# Nanobody variants against a DinB-like domain-containing protein

Target, a DinB-like domain-containing protein from Bacillales: MLQRPNQSEYPEYYVPYLSLVQEGNLLQILEENLTEIEELFKGISEEDGQFRYAPNKWSIKEVLCHMADTERVMAYRLLRIGRGDQTPLAGFNEGHFVEGSQASQLPIQNILDDFVAVRKASITLIQNMPNEAWTNIGQANQKETTARAFAYIIAGHAMHHMKPLNERYFVNLK

Starting nanobody, numbered sequentially: EVQLVESGGGLVQAGGSLRLSCVASGIDIDDDLMAWYRQPPGNERDWVATILYDLAHYADSVKGRFTVSRDNAKNTLYLQMNSLEPEDTATYYCWDDDNNIWGQGTLVTVSS

Predicted structure:
């Protein structure tokens, strides 16, 4: 059954992400967050997409690429664990992914289109997951985690990035 | 150049206290998910505490004895360790999740 996971269902380092997910229907939360991201990025210029609020912080383009990449990885884990796959799943290096994306060279609209496609795929995966699959246990980054924990981590990771996007990035655009 | 530099480790008697610092340079940590880990001699690195905004979370083994905090004006993460036990002996590492960066570590030795 898709509901908030018990704390035993995920490693302690995900607790902050889970704490950012408000009570309510997870699919509705994900859909509303997608709308918020689309509204926030609407009409953004290429110049603003390159903005960094501090030295060595990611640009707006890099943040959005990172959000899409991370969601793909978490949805991949959700998929494999939800299907009962016991294969240990690898971790990943977020910084190397951002460097490899060359996000500064991509049109901001392409990055946004990619995020939209990723979120929609996550939503349909969650919609179609069998109820009994949600408590399946898998191993990711050498730690045991349930399928429904990854569904919630997708939401929590996005919420984590929404705060600096609103409060540090977009508030400082000219 | 982005780096995290821990300090404040050392020798302390059981029941004592230490405060560890992690100073960030080249980045601003004030909205990042930050964590403390420790690696006891001959063992794997264990999670100790995590902080995101004002929300702090702790491993059961340190809950009530350790406090994580940060001072955004000083770009510094802290770990206050009280009522130290010999089992707390480890190298303590600072970690920034958003940038995927580890510090070099600082050794804490708690004598019986």
């Amino acid at each position: 059954m898709l509901q908030r996971p018990n704390q035993s269902e995920y490693p302690e380092y995900y607790v902050p992400y889970l704490s950012l997910v408000q009570e309510g229907n997870l699919l509705q939360i994900l859909e509303e967050n997608l709308t918020e991201i689309e509204e926030l990025f609407k009409g953004i210029s290429e110049e603003d997409g390159q903005f960094r609020y501090a030295p060595n912080k990611w640009s707006i383009k890099e943040v959005l690429c990172h959000m899409a990449d991370t969601e793909r990885v978490m949805a991949y884990r959700l998929l494999r664990i939800g299907r009962g796959d016991q294969t240990p799943l690898a971790g990943f290096n977020e910084g190397h992914f951002v460097e490899g994306s060359q996000a500064s060279q991509l049109p901001i609209q392409n990055i946004l289109d990619d995020f939209v496609a990723v979120r929609k795929a996550s939503i349909t995966l969650i919609q179609n997951m069998p109820n009994e699959a949600w408590t399946n246990i898998g191993q990711a980054n050498q730690k045991e985690t349930t399928a429904r924990a990854f569904a919630y981590i997708i939401a929590g990771h996005a919420m984590h990035h929404m705060k600096p996007l609103n409060e540090r990035y977009f508030v400082n655009l000219k | 150049e982005v780096q995290l530099v821990e300090s404040g480790g050392g020798l302390v008697q059981a029941g004592g206290s230490l405060r560890l610092s992690c100073v960030a340079s080249g980045i601003d940590i004030d909205d990042d998910l930050m964590a403390w880990y420790r690696q006891p001699p001959g063992n794997e690195r264990d999670w100790v505490a995590t902080i995101l905004y004002d929300l702090a979370h702790y491993a059961d083994s340190v809950k009530g004895r350790f406090t994580v905090s940060r001072d955004n004006a000083k770009n510094t993460l802290y770990l206050q360790m009280n009522s130290l036990e010999p089992e707390d002996t480890a190298t303590y590492y600072c970690w920034d999740d958003d940038n995927n960066i580890w510090g070099q570590g600082t050794l804490v030795t708690v004598s019986s």

All structures and binding outcomes here were predicted from a computed model of the interface, not measured.

## CDR1 and CDR2 against the target's helices

The first variant made the binder substitutions Leu33→Arg + Tyr53→Arg. Leu33 had rested on target Pro16 and Tyr17, while Tyr53 lay against target Lys163 and hydrogen-bonded to the His160 backbone. The predicted effect was negative. No reliable pose emerged, but arginine may have suited neither the nonpolar patch nor the positively charged lysine.

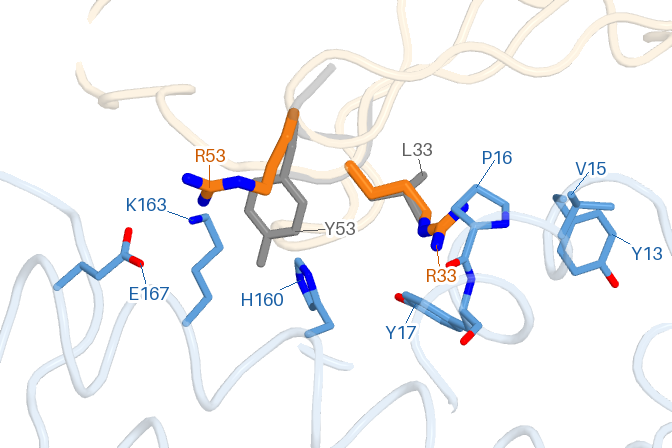
Leu33→Arg + Tyr53→Arg laid onto the earlier pose near target Pro16, Tyr17, His160 and Lys163, with old side chains gray, new ones orange and target residues blue. Each close-up shows one of several predicted models, with close polar atoms joined by dashes; the text follows the consensus of the predictions, so the two can differ.

Asp30→Glu + His57→Phe changed an aspartate salt-bridged to target Arg168 and a histidine touching target Val15 and Pro16. With a positive predicted effect, this variant became the incumbent. Glu30 traded the salt bridge for a backbone hydrogen bond, and Phe57 kept both contacts while reaching target Ser19. Binder Trp47 also settled onto that helix, so better nonpolar coverage may have helped, though neither substitution was tested alone.

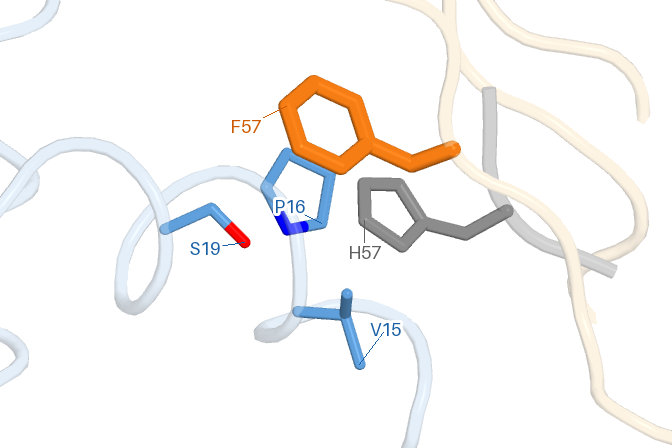
His57→Phe beside target Val15, Pro16 and Ser19.

Next came Asp31→Ser + Tyr53→His + Asp98→Pro. Asp31 had paired with target Arg168, Tyr53 had touched target Lys163, and Asp98 had grazed target Lys57, Trp58, His160 and Pro164. The predicted effect was negative. In a shifted pose, His53 kept the lysine contact, but Ser31 and Pro98 only brushed target His160 and Glu94, respectively. Removing two acids near basic target residues was a plausible cost, even though binder Glu30 picked up the arginine salt bridge.

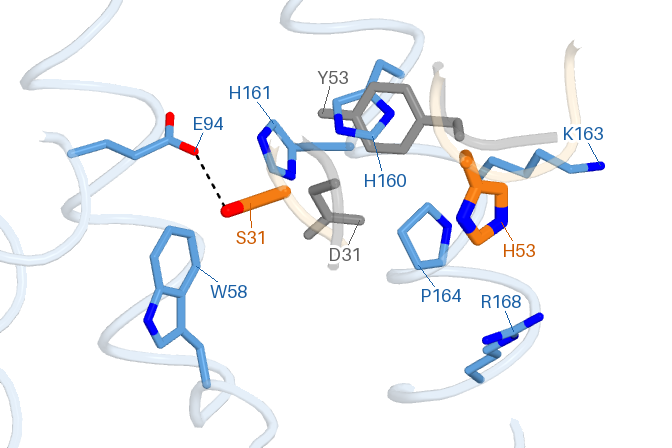
Tyr53→His + Asp31→Ser near target His160, Lys163 and Arg168, with the old binder laid onto the new pose.

In Gly26→Tyr + Leu55→Ile, the glycine had made a backbone hydrogen bond to target Asn56, and the leucine had skimmed target Leu20. The predicted effect was about neutral, and the incumbent stayed. Tyr26 preserved the bond, which presumably needed no particular side chain, and Ile55 had no lasting contact.

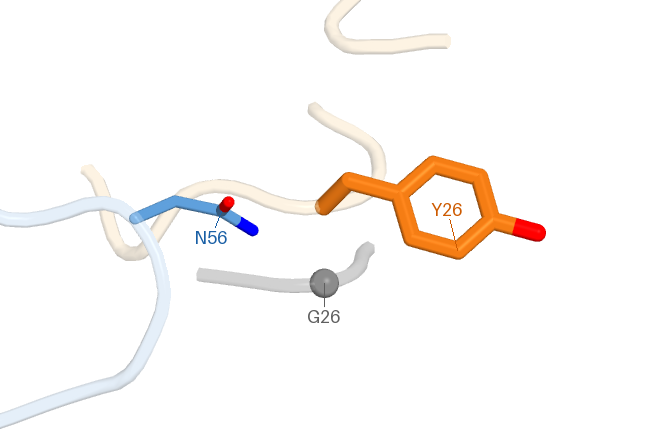
Gly26→Tyr beside target Asn56.

Asp28→Ser + Phe57→Leu replaced an acid with a salt bridge to target Arg168 and a backbone hydrogen bond to target Lys57, along with the ring covering target Val15, Pro16 and Ser19. The pair had a negative predicted effect. The binder could not be placed with confidence, leaving it unclear whether lost charge or altered packing was responsible.

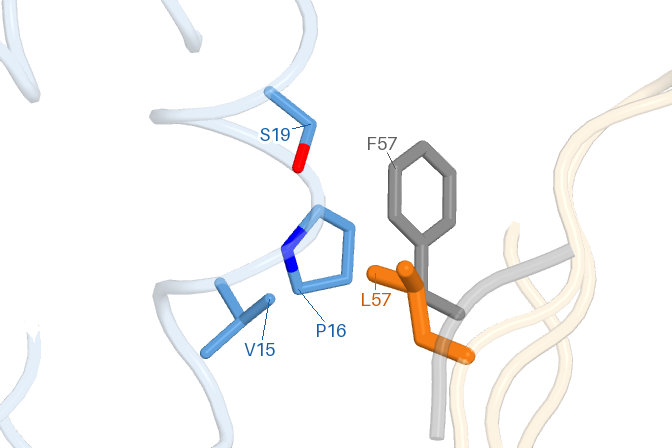
Phe57→Leu beside target Val15, Pro16 and Ser19.

Before Leu33→Phe + Thr50→Asp, the leucine sat against target Tyr17 and His160, and the threonine against target Pro16. Here the predicted effect was strongly negative, and no dependable pose was found. The larger ring may have crowded its site, and an aspartate against proline would probably have shed water without gaining a polar partner.

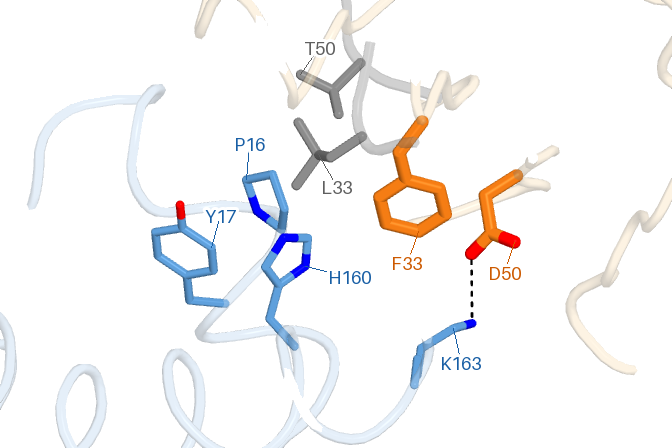
Leu33→Phe + Thr50→Asp near target Pro16, Tyr17, His160 and Lys163.

## The loops around target Tyr17, Glu94 and His160

Tyr53→Asp + Asp97→Glu altered the ring on target Lys163 and an acid that hydrogen-bonded to target Tyr17 and His160, close to the like-charged Glu94. The predicted effect was positive, and both substitutions were carried forward. Asp53 added a salt bridge to the lysine. The longer Glu97 both hydrogen-bonded to target Tyr17 and lay against it, though still near target Glu94. Either the charge pairing or the added packing could have explained the gain.

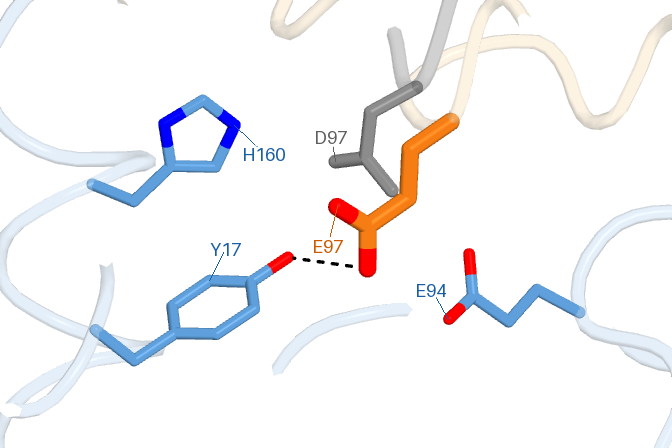
Asp97→Glu among target Tyr17, Glu94 and His160.

Asp28→Tyr + Asp98→Asn removed two acids, the first with a backbone hydrogen bond to target Lys57, the second then hydrogen-bonded to target His160. Their joint predicted effect was negative. Tyr28 kept its bond and added contact with target Ala54 and Pro55, but Asn98 only grazed target Trp58, His160 and His161. Binder Asp53 also came near the like-charged target Glu167. The lost hydrogen bond and poorer charge matching probably outweighed the new packing.

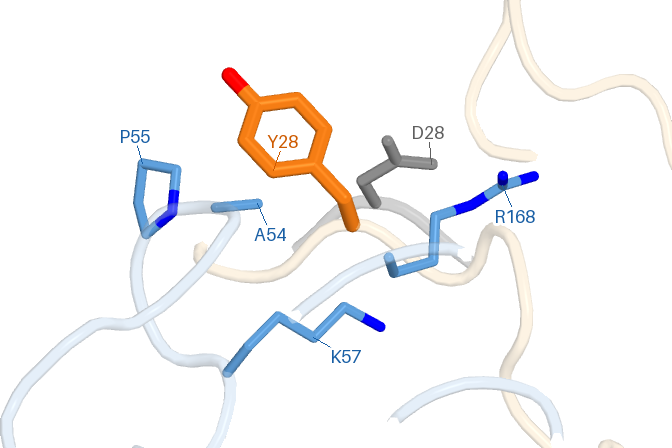
Asp28→Tyr near target Ala54, Pro55, Lys57 and Arg168.

The leucines in Leu33→Ala + Leu52→Pro had contacted target Tyr17 and His160, and target Leu20, respectively. The predicted effect was negative. Ala33 scarcely reached target His160, and Pro52 only brushed target Pro16. Both side chains were probably too short to replace the packing, and proline may also have strained CDR2.

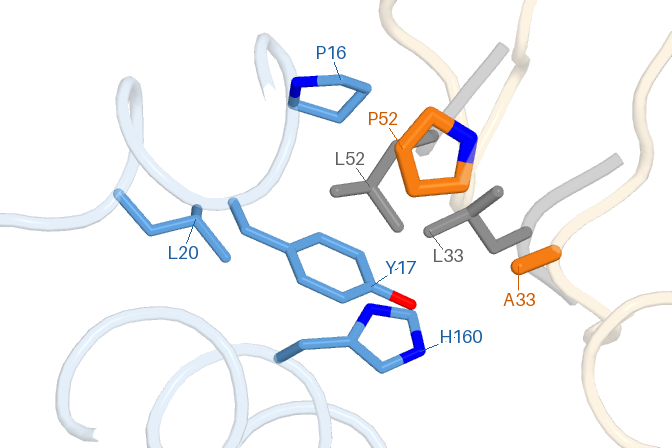
Leu33→Ala + Leu52→Pro near target Pro16, Tyr17, Leu20 and His160.

Leu33→His + Glu97→Gly + Asn99→Gln changed two residues lying on target Tyr17, plus an asparagine in faint contact with target Asn56 and Lys57. This variant had a strongly negative predicted effect. It gave no trustworthy pose, but putting a polar ring in place of leucine while deleting the glutamate side chain may have undone the packing around that tyrosine.

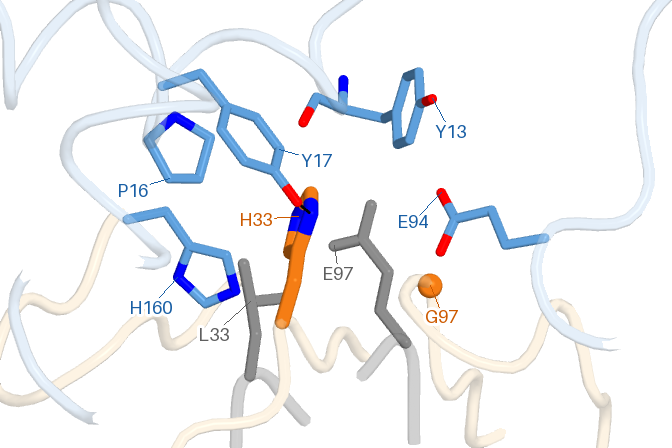
Leu33→His + Glu97→Gly near target Pro16, Tyr17, Glu94 and His160.

In Ile27→Asp + Glu97→Lys, the isoleucine had rested on target Asn56, and the glutamate had bonded to target Tyr17 near Glu94. The predicted effect came out negative. Lys97 formed a salt bridge with target Glu94 and touched target Tyr13 and Tyr14, but the pose shifted. Asp27 had no stable contact, and binder Val2 and Gly26 let go of target Asn56. Relieving one repulsion apparently did not repay the contacts surrendered.

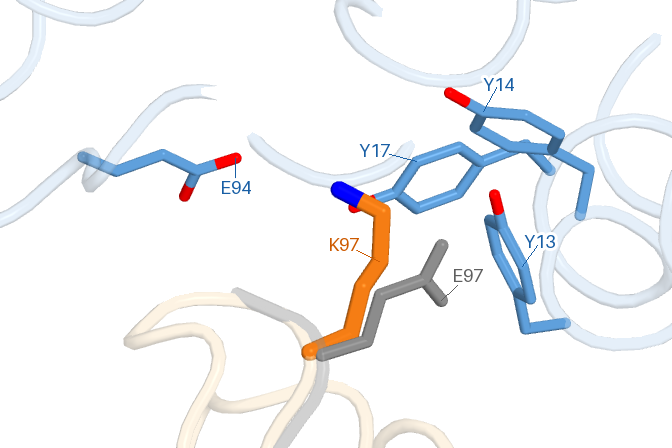
Glu97→Lys near target Tyr13, Tyr14, Tyr17 and Glu94, with the old binder laid onto the new pose.

## The target's Asn56 loop and the helical surfaces

Ile27→Lys + Glu30→Trp replaced the same isoleucine on target Asn56 and a glutamate that by then only grazed target Arg168. The predicted effect was negative. Lys27 still touched the asparagine, and Trp30 spread over target Tyr53, Ala54 and Lys57. These contacts did not explain the decline, although a less acidic CDR1 may have suited the basic surface poorly.

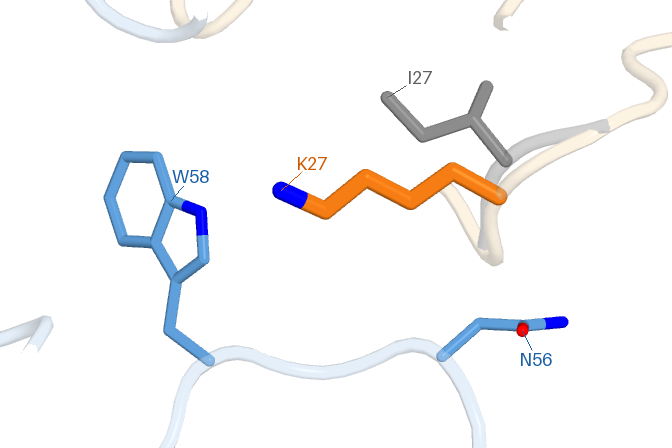
Ile27→Lys near target Asn56 and Trp58, with the old binder laid onto the new pose.

For Leu52→Ser + Asn100→His, the old contacts were leucine against target Leu20 and an asparagine hydrogen bond to target Asn93. The predicted effect was roughly neutral, so neither was kept. Ser52 lost steady contact and His100 merely skimmed target Glu94, suggesting that the old contacts had contributed little.

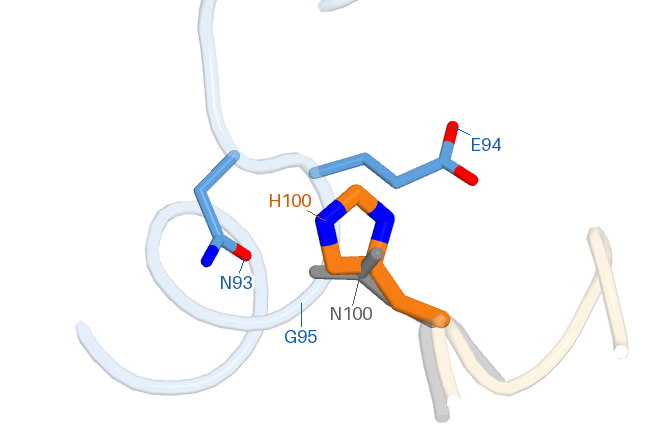
Asn100→His beside target Asn93, Glu94 and Gly95.

Met34→Leu + Phe57→Val + Asn99→Gly spanned all three CDRs. Met34 had no regular target contact, Phe57 covered target Val15, Pro16 and Ser19, and Asn99 brushed target Asn56 and Lys57. The predicted effect was strongly positive, making this the incumbent. The pose shifted: Val57 met target Glu12, Val15 and Pro16, Gly99 lightly touched the target's Asn56 loop, and Leu34 remained out of contact.

Binder Asp32 gained a salt bridge to target Arg168, Leu55 reached target Val15, and Val2 made a backbone hydrogen bond to target Asn56, while binder residues 26 to 28 lost contacts with that loop. Smaller side chains may have let the nanobody seat differently, but no single substitution could be credited.

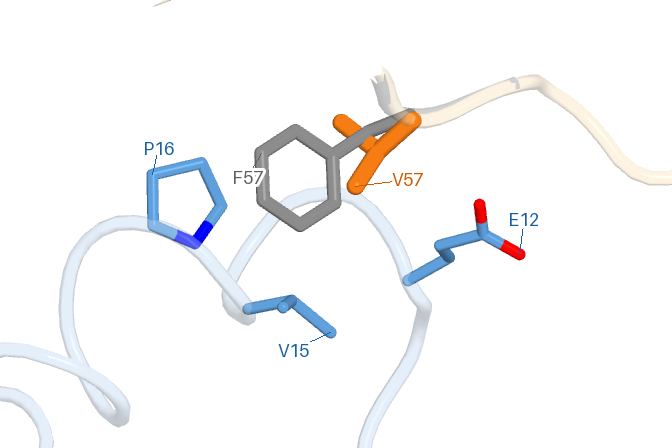
Phe57→Val near target Glu12, Val15 and Pro16, with the old binder laid onto the new pose.

Asp31→Thr + Leu33→Ile changed an acid just within reach of target Arg168 and the leucine on target His160. The predicted effect was strongly negative. Thr31 touched target Lys163 and Ile33 met target Tyr17 and His160, but binder Asp32 lost its salt bridge to target Lys57, and binder Tyr58 its backbone hydrogen bond to target Glu12. The two β-branched residues, bulky near the backbone, may have disturbed Asp32 between them.

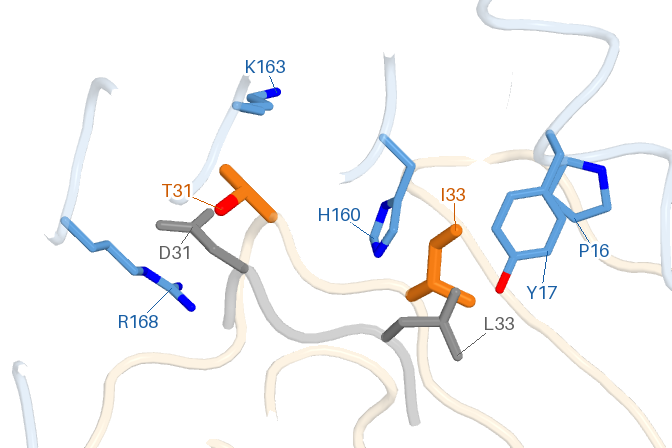
Leu33→Ile + Asp31→Thr near target Tyr17, His160, Lys163 and Arg168.

## The whole interface

The best design carried Asp30→Glu + Met34→Leu + Tyr53→Asp + His57→Val + Asp97→Glu + Asn99→Gly. Relative to the start, the predicted effect was strongly positive, and the interface was modelled with confidence.

Final nanobody: EVQLVESGGGLVQAGGSLRLSCVASGIDIEDDLLAWYRQPPGNERDWVATILDDLAVYADSVKGRFTVSRDNAKNTLYLQMNSLEPEDTATYYCWDEDGNIWGQGTLVTVSS

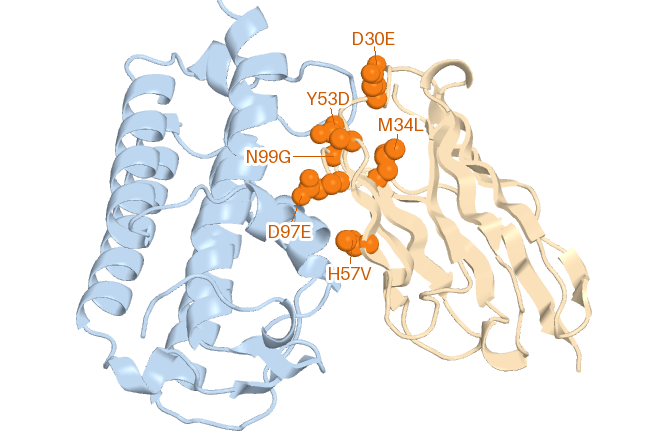
The final complex, with the target pale blue, the binder pale orange and side chains that differ from the start as orange spheres.

The predictions favored acidic binder residues facing the target's basic ones. In the final model, Asp32 bridged target Lys57 and Arg168, Asp96 also paired with target Lys57, Glu97 hydrogen-bonded to target His160, and Asp98 to target Tyr53 and Tyr169. Aspartate at binder position 53 belonged to an improved variant, although its salt bridge was absent from the final pose.

On the target's Glu12 to Pro16 helix, the predictions favored nonpolar cover from binder Trp47, Leu55 and Val57, with binder Lys63 pairing with target Glu12. Hydrophobicity alone was no guarantee at position 57, where phenylalanine and valine appeared in gains but leucine in a loss. Against target His160, leucine was the preferred residue at binder position 33: every variant replacing it fared worse, even with isoleucine.

Because substitutions always came in groups, these preferences remained inferences. Within that limit, the predictions argued against replacing Leu33, putting a charge against target Pro16, or removing the binder's acids at positions 28, 30, 31, 97 and 98, even in exchange for more contact.